# Notebook: a three-helix minibinder on an acetyltransferase surface

The surface under the binder is a mixed one. A helical stretch of the target offers several tryptophans flanked by acidic residues, and nearby strands and loops add more aromatic rings and charges of both signs. The target is an N-acetyltransferase domain-containing protein from Bowmanella, and the binder is a 78-residue minibinder. Everything said here about structure or binding comes from computation; nothing has been measured at the bench.

Target sequence: MKHIRLAPAGNEEKGYFWRLYQQAMRGHIETQWGWDDSWQRQDFAKRWQNNDNLLLVSGRLNLGYAQVSRDSERGLYVTMLIIAPQWRNKGIGRKVLLSLLQAYQARQLELRVFRCNQQALQFYVSAGFRISAEDPEFYSLQGRAEELQAAQPAARRA

Starting binder sequence: MRTADEMAEYHIRMAEENPERLAALAESDDPYDRDGYAQLVELVERLRAASSEEREEILRRHGYFLLKFLRENSPAGR

Modelled complex:
């Protein structure tokens, strides 16, 4: 996979973000907590307004998207990271995390993972994140830049 | 897996135990936060009064809102 670019998305790409979000997340949410379509659309609109919305691009290929926001001078919160299904399990997620660190000159990334999504949890831990807080439904994860940069690419083979 | 009663009691407790967060939402300049606060208060009061069957329906329709809005622990944002 060539170098991944983080391309700012405009309103014309908003539908793509919504479709991918539903494809990736609706099943987890509906099974565990229920799906409120009206609120999900309002919440999506708030995330769109409150984040940098980034297409994940390699050449002419859209690999997925990320939504991020600053939570401190040196920290970046990853509100959403979705890799399109055909590009999963190819090491792209780790490359995106490293690209985010570089593009934002961030020293750490923070995010949350559903407890029920063990595959995502294993991915982030293997990428160098550690659990910084727990609650009944989520893990809060923190990844320091040096730990994310030093992590072995074994996650691509798992 | 958590029952509807366990999840209802969880949301009720979180509202009761986070008065500073609730005050911030109620006083926010963002209408999304104020409208969400009003919805949260209404849903918590309904959960307190609801039968187990009613709790299941409330949580089926609004469970993710209850989880994310008060906790801000959703992958969907803060």
């Amino acid at each position: 996979m060539k170098h991944i670019r983080l391309a700012p998305a405009g309103n014309e790409e908003k539908g793509y973000f919504w479709r991918l979000y539903q494809q990736a997340m609706r099943g987890h949410i509906e099974t565990q907590w229920g799906w409120d379509d009206s609120w999900q659309r309002q919440d999506f609109a708030k995330r769109w307004q409150n984040n940098d919305n980034l297409l994940l691009v390699s050449g002419r290929l859209n690999l997925g998207y990320a939504q991020v926001s600053r939570d401190s001078e040196r920290g970046l919160y990853v509100t959403m990271l979705i890799i399109a299904p055909q590009w999963r399990n190819k090491g792209i997620g780790r490359k995106v995390l490293l690209s985010l660190l570089q593009a934002y000159q961030a020293r750490q990334l923070e995010l949350r993972v559903f407890r029920c999504n063990q595959q995502a949890l294993q991915f982030y831990v293997s990428a160098g994140f550690r659990i910084s807080a727990e609650d009944p439904e989520f893990y809060s994860l923190q990844g320091r830049a040096e730990e994310l940069q030093a992590a072995q690419p074994a996650a691509r083979r798992a | 897996m958590r029952t509807a009663d366990e999840m209802a009691e969880y949301h009720i407790r979180m509202a009761e135990e986070n008065p500073e967060r609730l005050a911030a939402l109620a006083e926010s300049d963002d209408p999304y936060d104020r409208d969400g606060y009003a919805q949260l208060v209404e849903l918590v009061e309904r959960l307190r009064a609801a039968s187990s069957e009613e709790r299941e329906e409330i949580l089926r329709r609004h469970g993710y809102f209850l989880l994310k809005f008060l906790r801000e622990n959703s992958p969907a944002g803060r």

On the target, W33, W35 and W39 supply the broad rings, D36, D43, D135 and E137 the negative charge, and K46 and R112 the positive charge. The starting binder has no reliably modelled placement on this surface, so its own contacts can't be read. Each step below is compared with the working design, the best one so far.

## Step 1: P19->A and R61->K

P19 sits in the binder's helix 1 and R61 in helix 3. With no dependable starting placement, neither has known contacts.

This variant is built from the starting design. Toward the target, it is predicted to be the stronger binder, and it becomes the working design. A19 has no steady contact with the target, while K61 lies lightly against W33, G34, W35 and D36. Without a "before" picture, the contacts can't explain the gain or divide it between the two changes.

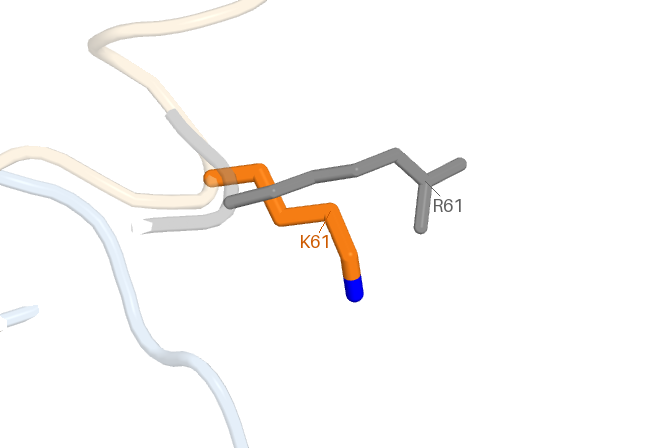
R61->K in close-up, old side chain gray and new one orange, with no target residue close enough to be drawn. Throughout, dashed lines are the polar contacts of just the one model drawn; the text follows the consensus of the predictions, so the two can differ.

## Step 2: G63->A and R78->Y

G63, in helix 3, shares a backbone-to-backbone hydrogen bond with target W33. R78, at the end of the chain, forms a salt bridge with D71, leans on Y77, and hydrogen-bonds to R112 through its own backbone.

Here is what the pair is predicted to do to this binder: it lowers affinity, by a large margin. The working design stays as it was. The model no longer gives a dependable placement, so no new contacts can be read. One likely factor is that tyrosine lacks the positive charge that paired with D71, but the added methyl group at 63 could matter as well.

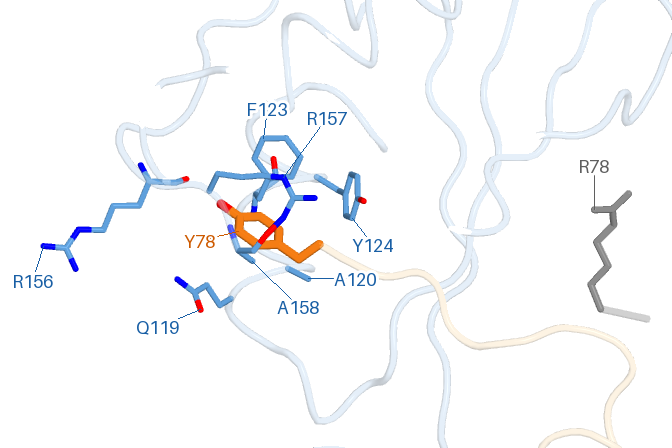
R78->Y in close-up, the variant laid onto the earlier design's pose, with target residues including F123, Y124 and R156.

## Step 3: Y10->R and E72->D

Y10, in helix 1, rests against target P136. E72, in helix 3, sits near D43, where two negative charges face each other.

Against the target, this form is predicted to perform better than the working design, and it is carried forward. R10 keeps the contact with P136 and adds a salt bridge with E137; D72 now pairs with R112. New pairings of opposite charge probably help, though the step doesn't show which change matters more.

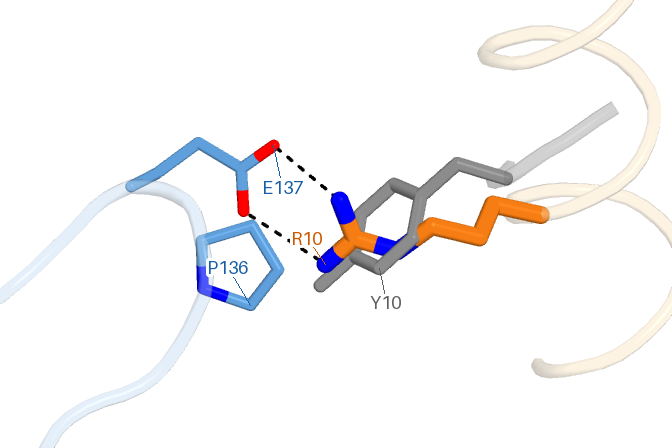
Y10->R in close-up, with target residues P136 and E137.

## Step 4: L59->F and L67->R

Both leucines are in helix 3. L59 makes light contact with W33 and G34, while L67 nestles against W33, E137 and F138.

This variant is built from the working design. Toward the target, it is predicted to be much the weaker binder, and it is set aside. Its placement is not reliable enough to show new contacts. A charged arginine is probably a poor replacement for leucine beside W33 and F138, but F59 arrives at the same time and may share the blame.

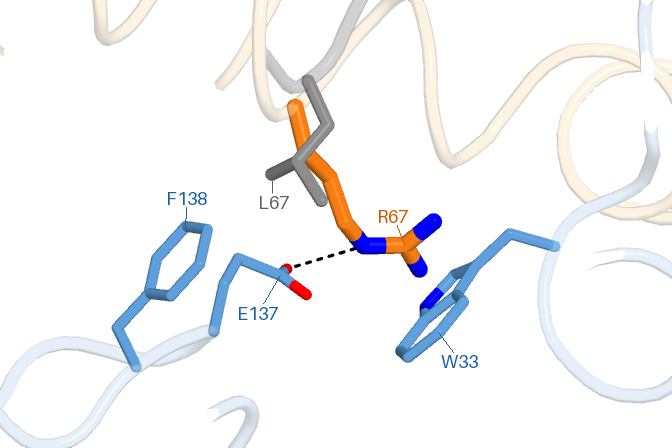
L67->R in close-up, with target residues W33, E137 and F138.

## Step 5: Q39->K

Q39, in helix 2, lightly touches D36 and W39 of the target.

Here is what this single change is predicted to do to the binder: it raises affinity. The variant becomes the working design. K39 forms a salt bridge with D36, where the neutral glutamine could not. That added charge pairing is the likely reason, and no second change clouds the reading.

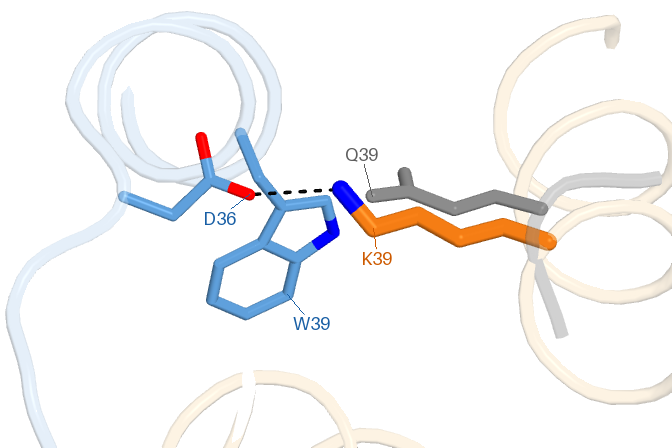
Q39->K in close-up, with target residues D36 and W39.

## Step 6: R60->E and F65->L

R60, in helix 3, brushes W33, G34 and W35. F65, in the same helix, lies against W39.

Against the target, this form is predicted to perform far worse than the working design, which is kept. The variant's placement is too uncertain to yield contacts. Leucine has no aromatic ring to offer W39, a plausible cost, but the reversed charge at 60 can't be ruled out as the cause.

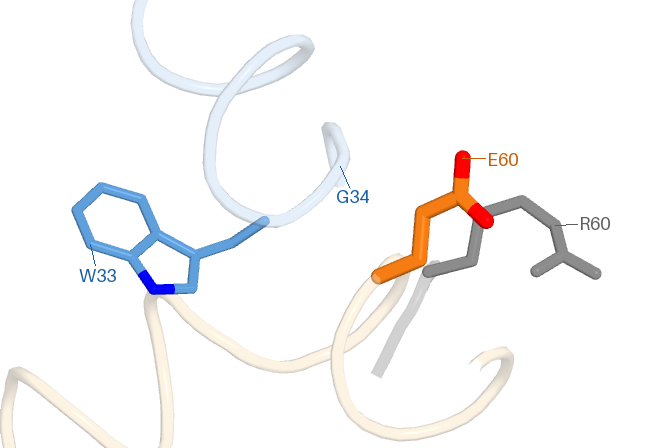
R60->E in close-up, with target residues W33 and G34.

## Step 7: R60->K and K68->R

R60 still lightly touches W33, G34 and W35. K68, also in helix 3, rests on W39 and D43 and forms a salt bridge with D43, with the like-charged R47 nearby.

This variant is built from the working design. Toward the target, it is predicted to be the stronger binder, and it is carried forward. K60 stays in light contact with W33 and G34. R68 keeps W39 and the D43 salt bridge, with R47 and now R112 as like-charged neighbors. Both positions keep their positive charge, but the contacts change so little that they don't explain the gain.

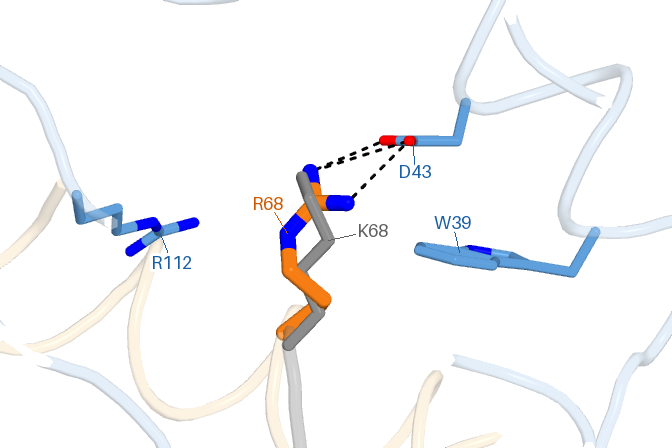
K68->R in close-up, with target residues W39, D43 and R112.

## Step 8: D30->S and R68->H

D30, in a binder loop, forms a salt bridge with target K46. R68 holds W39 and D43 as described in the previous step.

Here is what the pair is predicted to do to this binder: it lowers affinity, and by a lot. The working design is unchanged. No trustworthy placement emerges. Serine is neutral and histidine is often uncharged, so both salt bridges are probably weakened or lost; the step can't say which loss weighs more.

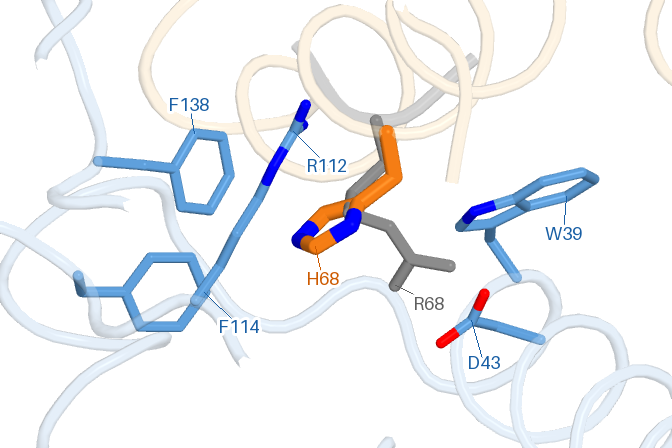
R68->H in close-up, with target residues W39, D43, R112, F114 and F138.

## Step 9: L59->H and Y64->R

L59 grazes W33. Y64, in helix 3, has one of the widest contacts in the binder, lying against I29, W33, W39, Q40 and F114.

Against the target, this form is predicted to perform far worse than the working design, so it is dropped. The model again loses a dependable placement. Arginine probably fits this largely greasy, aromatic neighborhood less well than tyrosine, although H59 may contribute too.

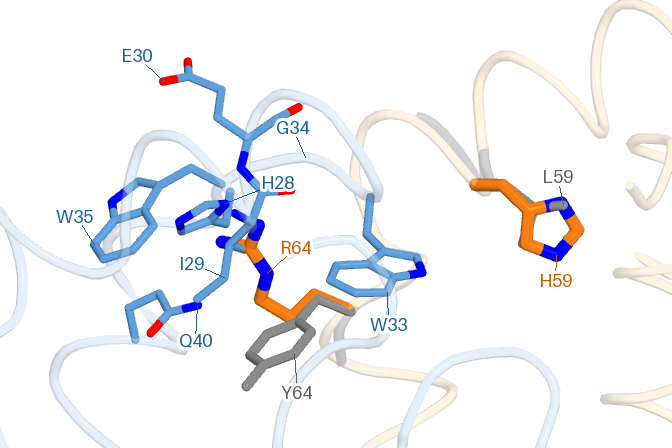
Y64->R and L59->H in close-up, the variant laid onto the earlier design's pose, with target residues including I29, W33, W35 and Q40.

## Step 10: D30->N and R78->Y

D30 again pairs with K46. R78 now hydrogen-bonds to target S69, leans on Y77, and hydrogen-bonds to R112 through its backbone.

This variant is built from the working design. Toward the target, it is predicted to be much the weaker binder, and it is not kept. N30 only grazes K46, Y78 only grazes D135, and binder Y32 loses its hydrogen bond to D43. Asparagine is similar in size to aspartate but uncharged, so a lost salt bridge with K46 is a likely part of the cost, alongside whatever Y78 contributes.

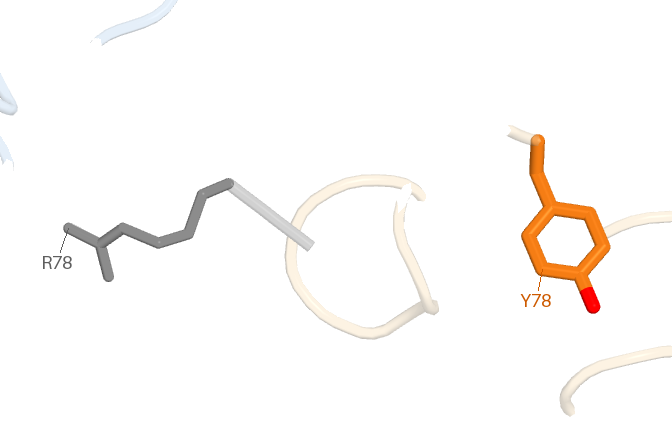
R78->Y in close-up, the old binder laid onto the new pose, with no target residue close enough to be drawn.

## Step 11: R68->M

R68 changes alone here. It rests on W39 and forms a salt bridge with D43, with R47 and R112 close by.

Here is what this change is predicted to do to the binder: it lowers affinity, with a large drop. The working design stands. M68 has only faint contact with R47, R112 and F138. Methionine is long but uncharged, so losing the pairing with D43 is the likely reason.

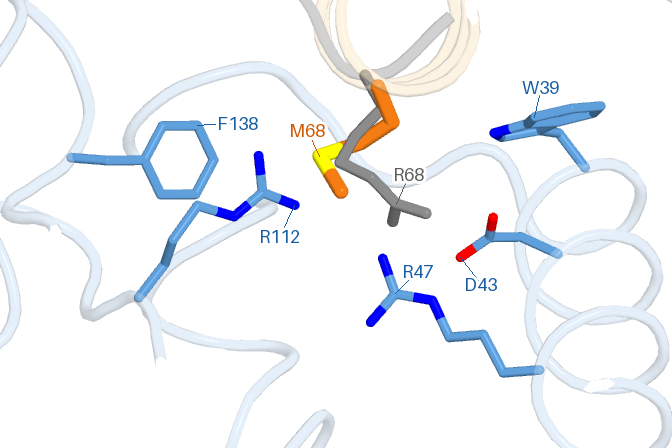
R68->M in close-up, with target residues W39, D43, R47, R112 and F138.

## Step 12: M7->R and H62->Y

M7, in helix 1, lightly touches W33 and E137. H62, in helix 3, lightly touches W33 and D36.

Against the target, this form is predicted to perform better than the working design, and it takes over that role. R7 makes light contact with Q32 and W33, while Y62 settles more firmly against D36. The larger tyrosine side chain may account for that fuller contact, but the two changes are not separated.

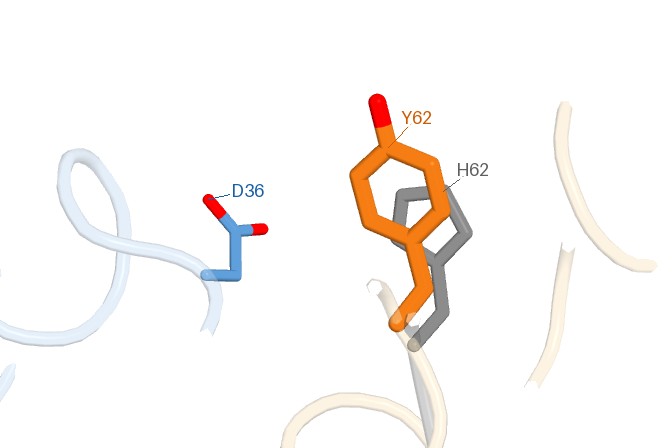
H62->Y in close-up, with target residue D36.

## Step 13: K61->L

K61, in helix 3, lightly touches G34, W35 and D36.

This variant is built from the working design. Toward the target, it is predicted to be much the weaker binder, and it is set aside. L61 lightly touches the same three residues plus W33, so the contacts alone don't explain so large a drop. The loss of a positive charge near D36 is one possible reason.

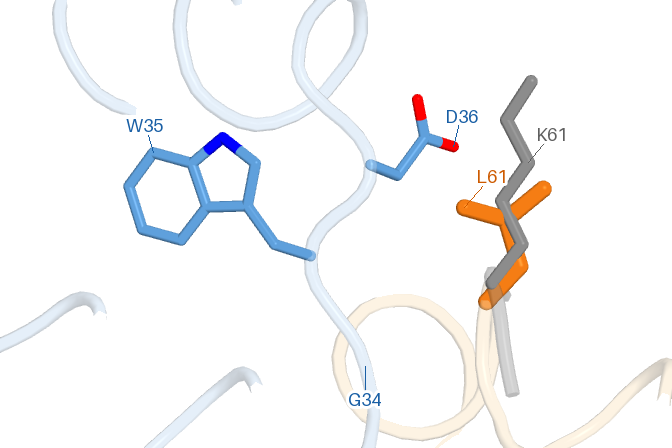
K61->L in close-up, with target residues G34, W35 and D36.

## Step 14: K60->I and D72->Y

K60 lightly touches W33, G34 and W35. D72, further along helix 3, lightly touches R112.

Here is what the pair is predicted to do to this binder: it lowers affinity, again by a large margin. The working design is kept. With no reliable placement, new contacts can't be read. Both changes remove a charge, and D72's is opposite to that of R112, which may matter; the step leaves the two effects mixed.

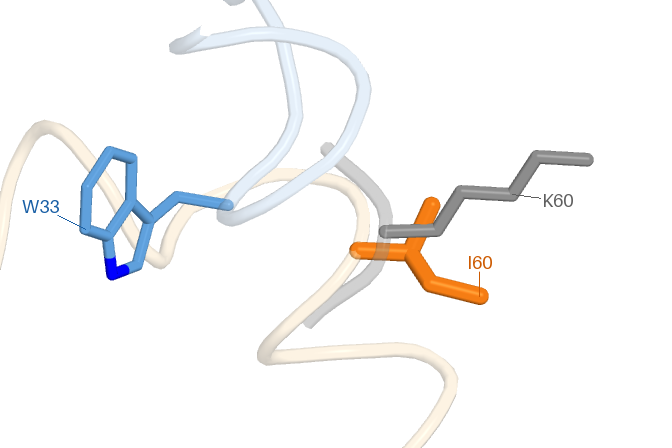
K60->I in close-up, with target residue W33.

## Step 15: L59->W and R71->L

L59 lightly touches W33 and G34. R71, in helix 3, forms a salt bridge with D135 and rests on F138, with the like-charged R112 nearby.

Against the target, this form is predicted to perform far worse than the working design, and it is not carried forward. W59 lies against W33, and its side chain hydrogen-bonds to the backbone of Q32. L71 keeps only F138. Elsewhere, binder Y32 gains W39, D33 gains a salt bridge with K46, and Y64 gains a hydrogen bond to target Y21, while Y62 loses D36. The lost salt bridge with D135 is a likely cost, but the many gains leave the size of the drop only partly explained.

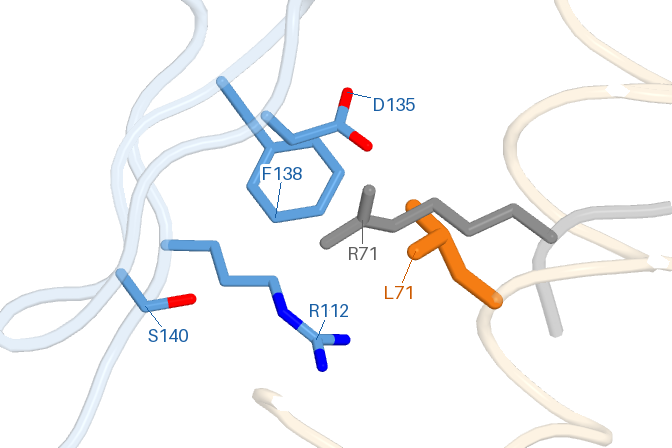
R71->L in close-up, with target residues R112, D135, F138 and S140.

## Step 16: K39->R and R78->P

K39 holds its salt bridge with D36. R78 leans on Y77.

This variant is built from the working design. Toward the target, it is predicted to be the weaker binder, and the working design remains. R39 keeps the D36 salt bridge and also rests on W39. P78 has no steady contact, and binder Y32 no longer rests against D43. The smaller, uncharged proline gives up the contact with Y77, a likely cost, though R39 can't be cleared.

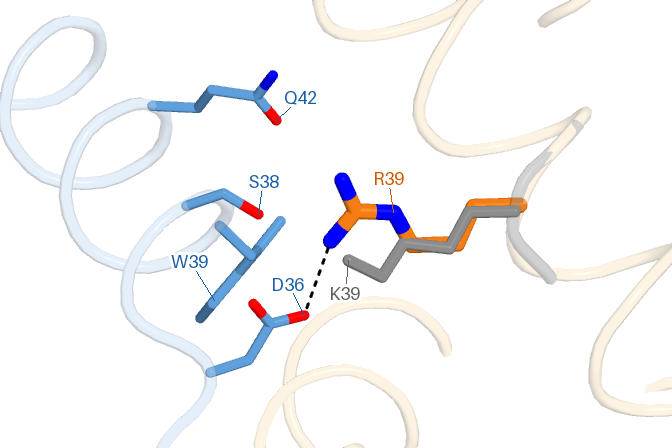
K39->R in close-up, with target residues D36, S38, W39 and Q42.

## The design that remains

The working design from step 12 is the overall best, and it is predicted to bind far better than the starting one. It carries M7->R, Y10->R, P19->A, Q39->K, R60->K, R61->K, H62->Y, K68->R and E72->D, and its interface is modelled with confidence.

Final binder sequence: MRTADERAERHIRMAEENAERLAALAESDDPYDRDGYAKLVELVERLRAASSEEREEILKKYGYFLLRFLRDNSPAGR

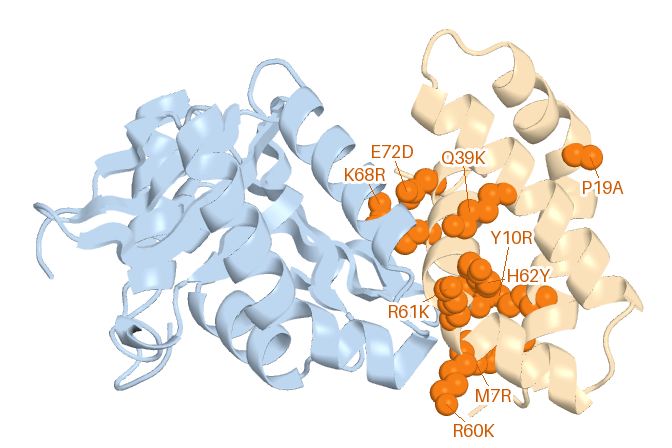
The whole final complex, target pale blue and binder pale orange, with the side chains that differ from the start shown as orange spheres.

## What this target wants from a binder

The predictions favor a helix 3 that sets aromatic and greasy side chains against the target's rings: Y64 across W33, W39 and F114, F65 on W39, and L67 against W33 and F138. Replacements at all three came with large predicted losses, but always beside a second change.

Around that core, they favor charges opposite to the target's. The clearest evidence comes from single changes: lysine at 39 helps by pairing with D36, and arginine at 68, which pairs with D43, can't give way to methionine without a large loss. Position 61 favors lysine over leucine, though its light contacts don't show why. R10 with E137, D30 with K46, and R71 with D135 fit the same pattern, with less certainty because those changes were paired.

G63 is best left alone, since its backbone meets that of W33. At 59, phenylalanine, histidine and tryptophan all appear in losing pairs, so leucine is the cautious choice. The same goes for arginine at 78, where tyrosine and proline fare no better. Above all, the predictions advise against removing a charge that already has an opposite partner, or placing one among the target's aromatic rings.